Interviewer: What surface does the binder cover on this target, the histidine kinase/HSP90-like ATPase domain-containing protein from Helcococcus?

Designer: A mostly helical face, where charged side chains lie beside a hydrophobic patch. Nothing here is assayed: every structure and every effect on binding is a model's prediction.

Interviewer: The target sequence is: MDNIKIDLPSNPQYLQMLRLSTASIANKVGFDIDKVEDVKVVVSEIFTYLLPDNDRILVNFDLSEKGLSICFVRNKIEKEEGLNDANFEIKKQILLYLSDDLQLEDEKITVIINKE

The starting binder, a nanobody, is: QVQLVESGGGLVQAGGSLRLSCAASGFTGRIVVMAWYRQAPGKEREWVAAIVVSSGRTRYADSVKGRFTISRDNAKNTVYLQMNSLKPEDTAVYYCNVIIDPGYTGTEHYWGQGTQVTVSA

Designer: Numbering runs sequentially along each chain, with no antibody scheme. Each variant builds on the best design so far and is compared with it.

Interviewer: In the binder, V32 in CDR1 rests against target V41 and L98, while Y104 in CDR3 grazes target Q16 and R19. Does V32Y/Y104F sacrifice binding strength?

Designer: Yes, predicted strength is sacrificed. F104 meets target Q16, and Y32 contacts target E37 and V41 and hydrogen-bonds to D38, but leaves L98. The binder also loses contacts with target Y97, so the larger ring may shift its seating.

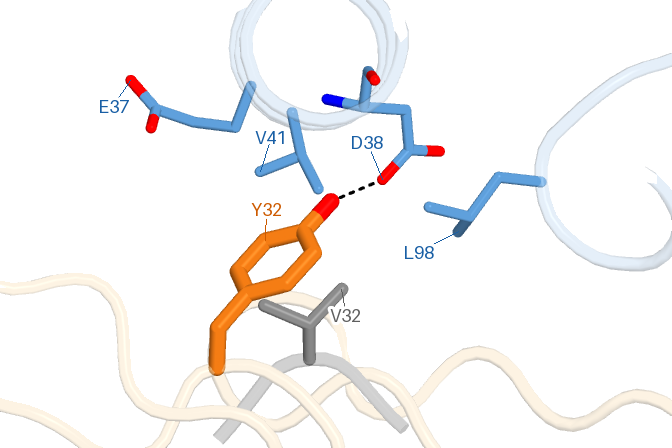
V32Y beside target E37, D38, V41 and L98, with the old side chain gray, the new one orange and target residues blue. Here and below, any dashes link polar atoms that lie close in one sampled model; a bond that most other predictions lack is treated as absent in the text.

Interviewer: Binder V33 in CDR1 and A50 in CDR2 both lean on target Y97. Does the V33I/A50M variant still hold on as well as before?

Designer: No, it is predicted to hold on less well. Both larger side chains still meet Y97, so the contacts offer no clear explanation, though crowding is possible.

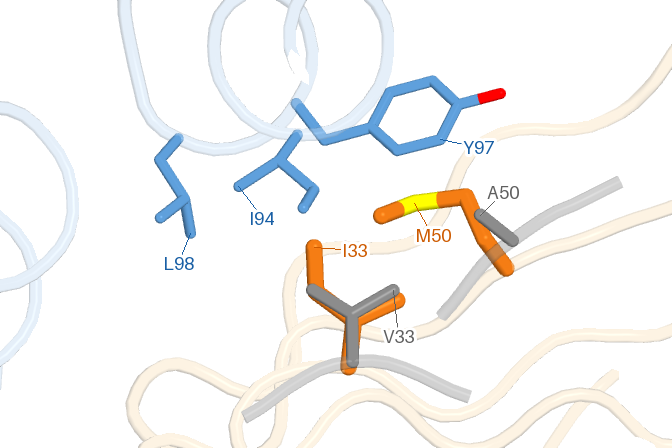
V33I/A50M with target I94, Y97 and L98.

Interviewer: Binder A50 touches target Y97, and its CDR2 neighbour V52 touches both Y97 and L98. Does the A50V/V52F variant hold on more tightly?

Designer: Seemingly not; its predicted grip loosens greatly, and the binder can no longer be placed reliably. There may be too little room for the combined bulk.

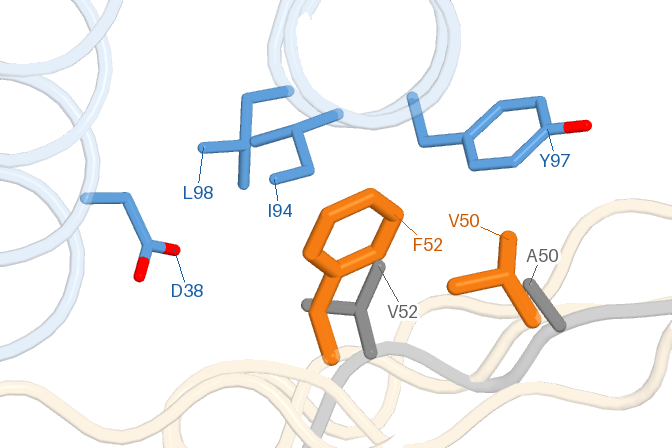
A50V/V52F with target D38, I94, Y97 and L98.

Interviewer: In CDR2, S54 contacts target D34 and hydrogen-bonds to D38, while R57 skims target D100. How would you describe the impact of S54A/R57D?

Designer: Negligible, most likely, going by the prediction, so neither is kept. A54 retains the D34 contact without the hydrogen bond, and D57 has no lasting partner. A new bond from binder R59 to the backbone of target Y97 may compensate.

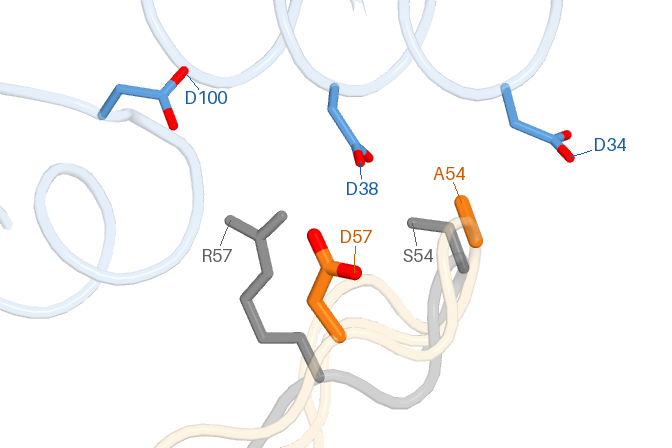
S54A/R57D with target D34, D38 and D100.

Interviewer: Back to binder V33, against target Y97. If we make V33W, do we lose affinity?

Designer: Yes, predicted affinity falls sharply. The tryptophan reaches target Q93, I94 and Y97, but binder W47 loses its hydrogen bond to Y97, binder A50 leaves that ring, and binder V32 leaves target L98. The indole probably pushes its neighbours off the surface.

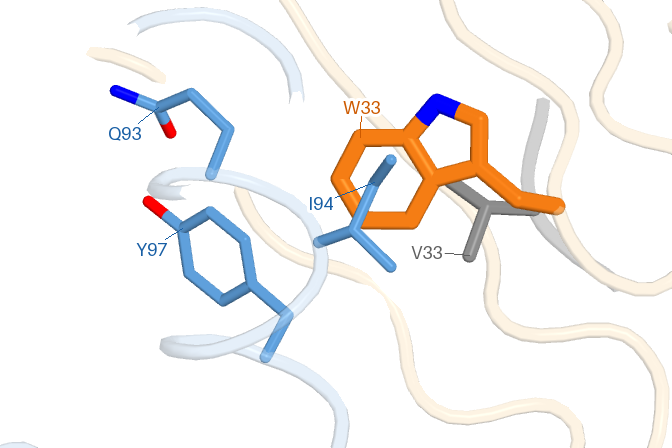
V33W with target Q93, I94 and Y97.

Interviewer: In CDR3, I99 sits on target I94, and G103 brushes target Q16 and R19. Does I99Q/G103L favour binding or disfavour it?

Designer: Disfavours it, in the model. Both new residues keep the same partners, so the cause is unclear. Placing a polar amide against hydrophobic I94 could be costly, but the leucine may also contribute.

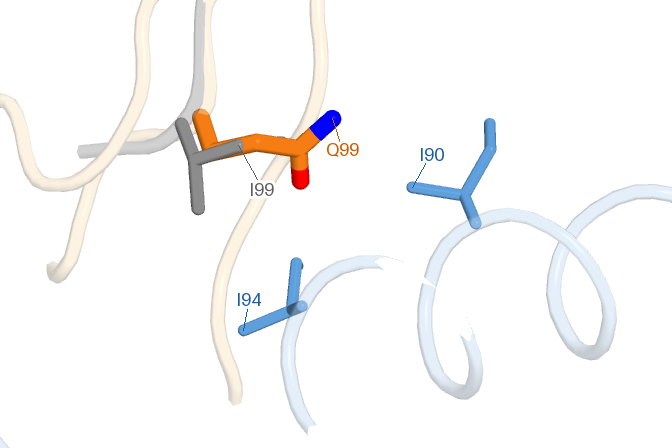
I99Q with target I90 and I94.

Interviewer: Also in CDR3, T105 lightly touches target L15, R19 and S44, while H109 hydrogen-bonds to target E45 and lies against I90 and I94. Does T105G/H109V sacrifice binding strength?

Designer: No, predicted strength improves, and both replacements carry forward. G105 skims target L15, S44 and T48, V109 settles on target N87 and I90, and binder T107 gains a backbone hydrogen bond to target K91. A flexible glycine and a compact valine may together let the loop sit better.

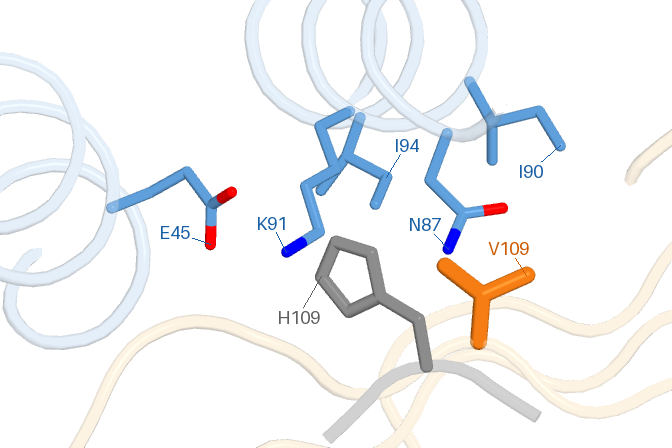
H109V with target E45, N87, I90, K91 and I94.

Interviewer: Binder S55 in CDR2 has no consistent target partner. Does the S55D variant still hold on as well as before?

Designer: Yes, about as well by prediction, and it is not adopted. D55 only grazes target K35. Binder R57 gains a salt bridge with target D100 while binder G103 loses a backbone hydrogen bond to target R19, perhaps an even trade.

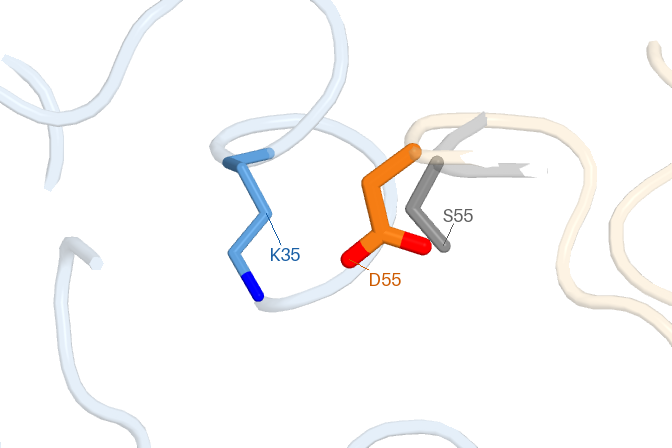
S55D with target K35.

Interviewer: D101 in CDR3 forms a salt bridge with target R19, touches V41 and lies near the similarly charged E37. Does the D101I variant hold on more tightly?

Designer: Seemingly not; its modelled grip loosens drastically, and no dependable bound arrangement emerges. Isoleucine cannot pair with arginine, which probably costs more than is gained by relieving repulsion from E37.

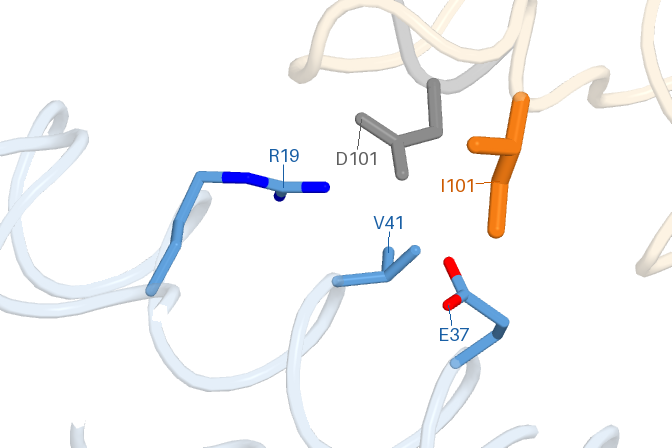
D101I with target R19, E37 and V41.

Interviewer: R59 in CDR2 lies against target Y97, and binder I99 against target I94. How would you describe the impact of R59H/I99V?

Designer: Positive, most likely: predicted binding improves, and both join the best design so far. H59 and V99 keep those partners, and binder V33 now also reaches I94. The smaller side chains may allow a closer fit, though neither can be credited alone.

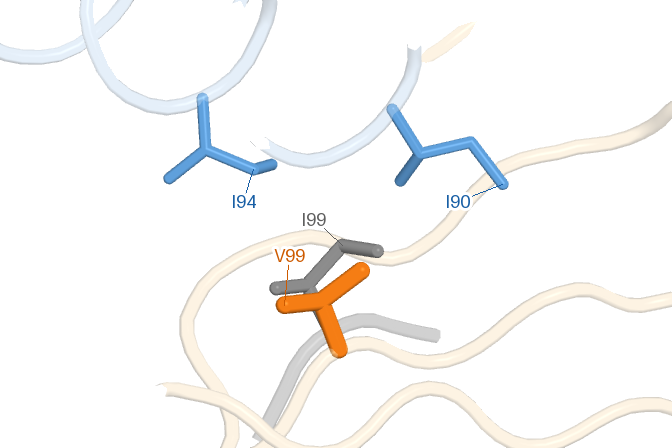
I99V with target I90 and I94.

Interviewer: Binder V32 now rests on target L98. T107 in CDR3 touches and hydrogen-bonds to target E45, with backbone bonds to E45 and K91. If we make V32I/T107D, do we lose affinity?

Designer: Yes, computed affinity falls steeply. I32 moves to target V41, and D107 gives up those hydrogen bonds while placing a negative charge beside E45. Repulsion is a plausible cause, although the isoleucine may share the blame.

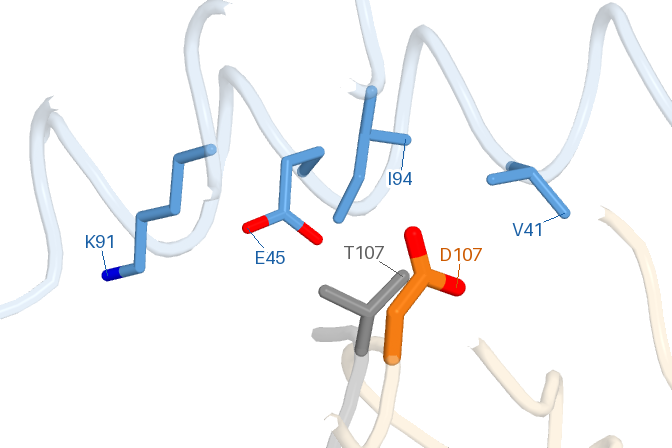
T107D with target V41, E45, K91 and I94.

Interviewer: In CDR3, G106 skims target L15, E45 and T48, and E108 has no stable contact. Does G106P/E108L favour binding or disfavour it?

Designer: Neither, it seems from the prediction, so both are left behind. P106 rests on target T48, while L108 finds no partner. The added contact apparently brings little net benefit.

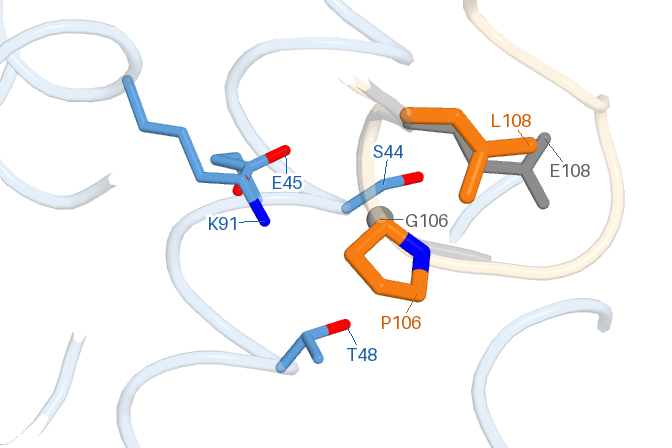
G106P/E108L with target S44, E45, T48 and K91.

Interviewer: Binder V32 contacts target L98, and binder V52 now contacts target Y97. Does V32Y/V52Y sacrifice binding strength?

Designer: Yes, a great deal of predicted strength. Y32 hydrogen-bonds to target D38 and touches V41 and L98, while Y52 stays on Y97. Other contacts form, but binder R30 loses its bonds to target E37 and D38, and binder V33 leaves Y97. The two rings seem to disturb more than they add.

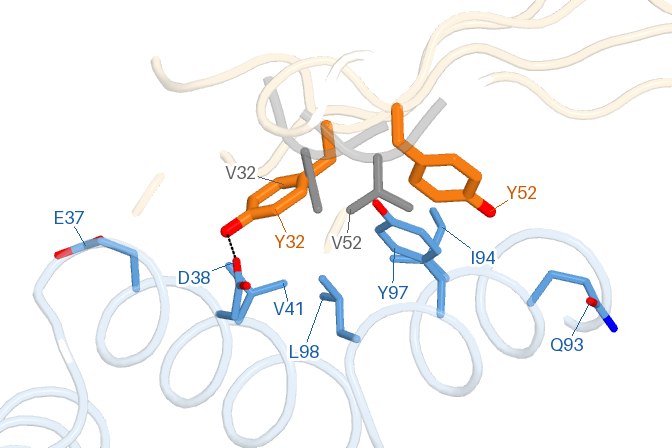
V32Y/V52Y with target E37, D38, V41, Q93, I94, Y97 and L98.

Interviewer: Binder D101 pairs with target R19, near E37 and V41, and binder Y104 now lies against target Q16. Does the D101E/Y104R variant still hold on as well as before?

Designer: No, it is expected to hold on far less well. E101 keeps the aspartate's contacts, but R104 only brushes target L15, Q16 and R19, and binder V33 leaves target I94. Either the lost ring or the longer acid could be responsible.

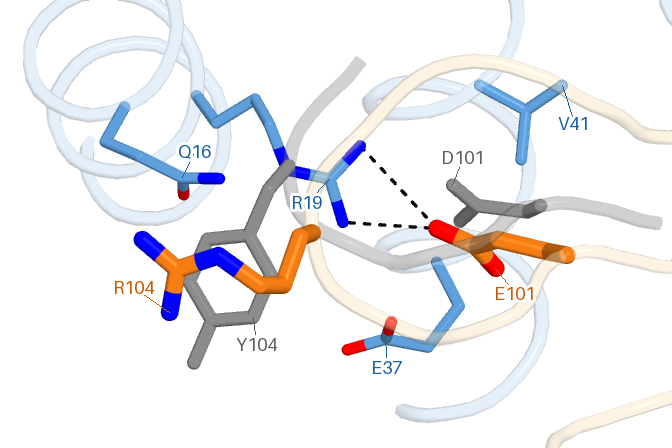
D101E/Y104R with target Q16, R19, E37 and V41.

Interviewer: R30 in CDR1 touches target E37, bonds to its backbone and forms a salt bridge with D38. Binder T107 hydrogen-bonds to target E45 and K91. Does the R30H/T107R variant hold on more tightly?

Designer: Seemingly not; its predicted grip loosens greatly. H30 touches E37 but makes neither bond. R107 reaches target I94 and forms a salt bridge with E45, yet loses the threonine's hydrogen bonds and approaches the positive K91. Those costs probably outweigh the new pairing.

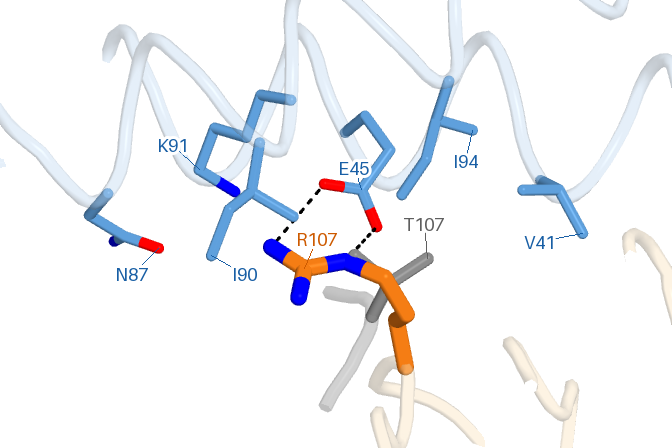
T107R with target V41, E45, N87, I90, K91 and I94.

Interviewer: Binder G103 makes a backbone hydrogen bond to target R19. How would you describe the impact of G103T?

Designer: Positive, most likely; predicted binding improves and the replacement is kept. T103 retains that bond and adds a backbone bond to target Q16. Threonine may steady the loop in a shape that suits both partners.

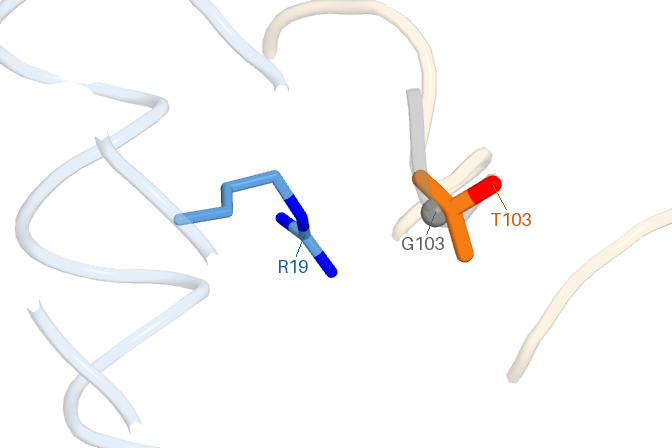
G103T with target R19.

Interviewer: Which design is best overall?

Designer: The one carrying R59H/I99V/G103T/T105G/H109V. It is predicted to bind far better than the start, with a confidently modelled interface. Its sequence is: QVQLVESGGGLVQAGGSLRLSCAASGFTGRIVVMAWYRQAPGKEREWVAAIVVSSGRTHYADSVKGRFTISRDNAKNTVYLQMNSLKPEDTAVYYCNVVIDPTYGGTEVYWGQGTQVTVSA

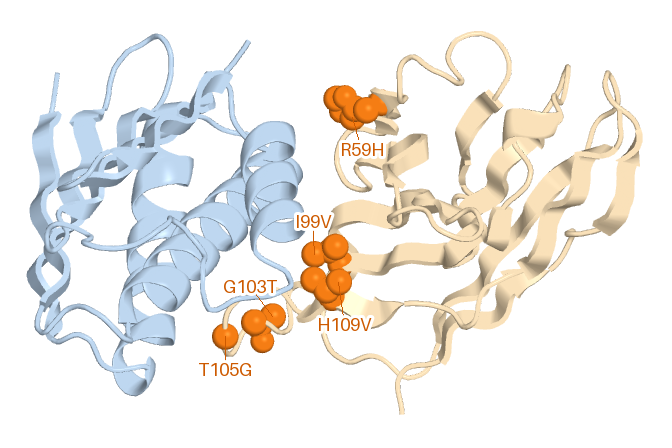
The whole final complex, with the target pale blue, the binder pale orange and side chains that differ from the start as orange spheres.

Interviewer: What does this target want from a binder?

Designer: The predictions favour compact side chains over its hydrophobic patch. Binder V33, A50, V52 and H59 surround target Y97, binder V33 and V99 cover target I94, and binder V32 spans target V41 and L98. Binder V109 joins framework W111 on target I90.

On the polar side, they favour aspartate at binder 101 for target R19, threonine at 103 with its backbone bonds to target Q16 and R19, and neutral threonine at 107 for target E45. Glycine at binder 105 may help that loop fit, and arginine at 30 lies against target E37. Binder positions 54, 55, 57, 106 and 108 tolerate the replacements tried, without clear gain.

The predictions argue against extra bulk at binder 32, 33, 50 and 52, a hydrophobic residue at 101, and either charge at 107, where the target presents both an acid and a base. Much of that evidence comes from paired replacements, so the firmest warnings are against tryptophan at 33 and isoleucine in place of the acid at 101.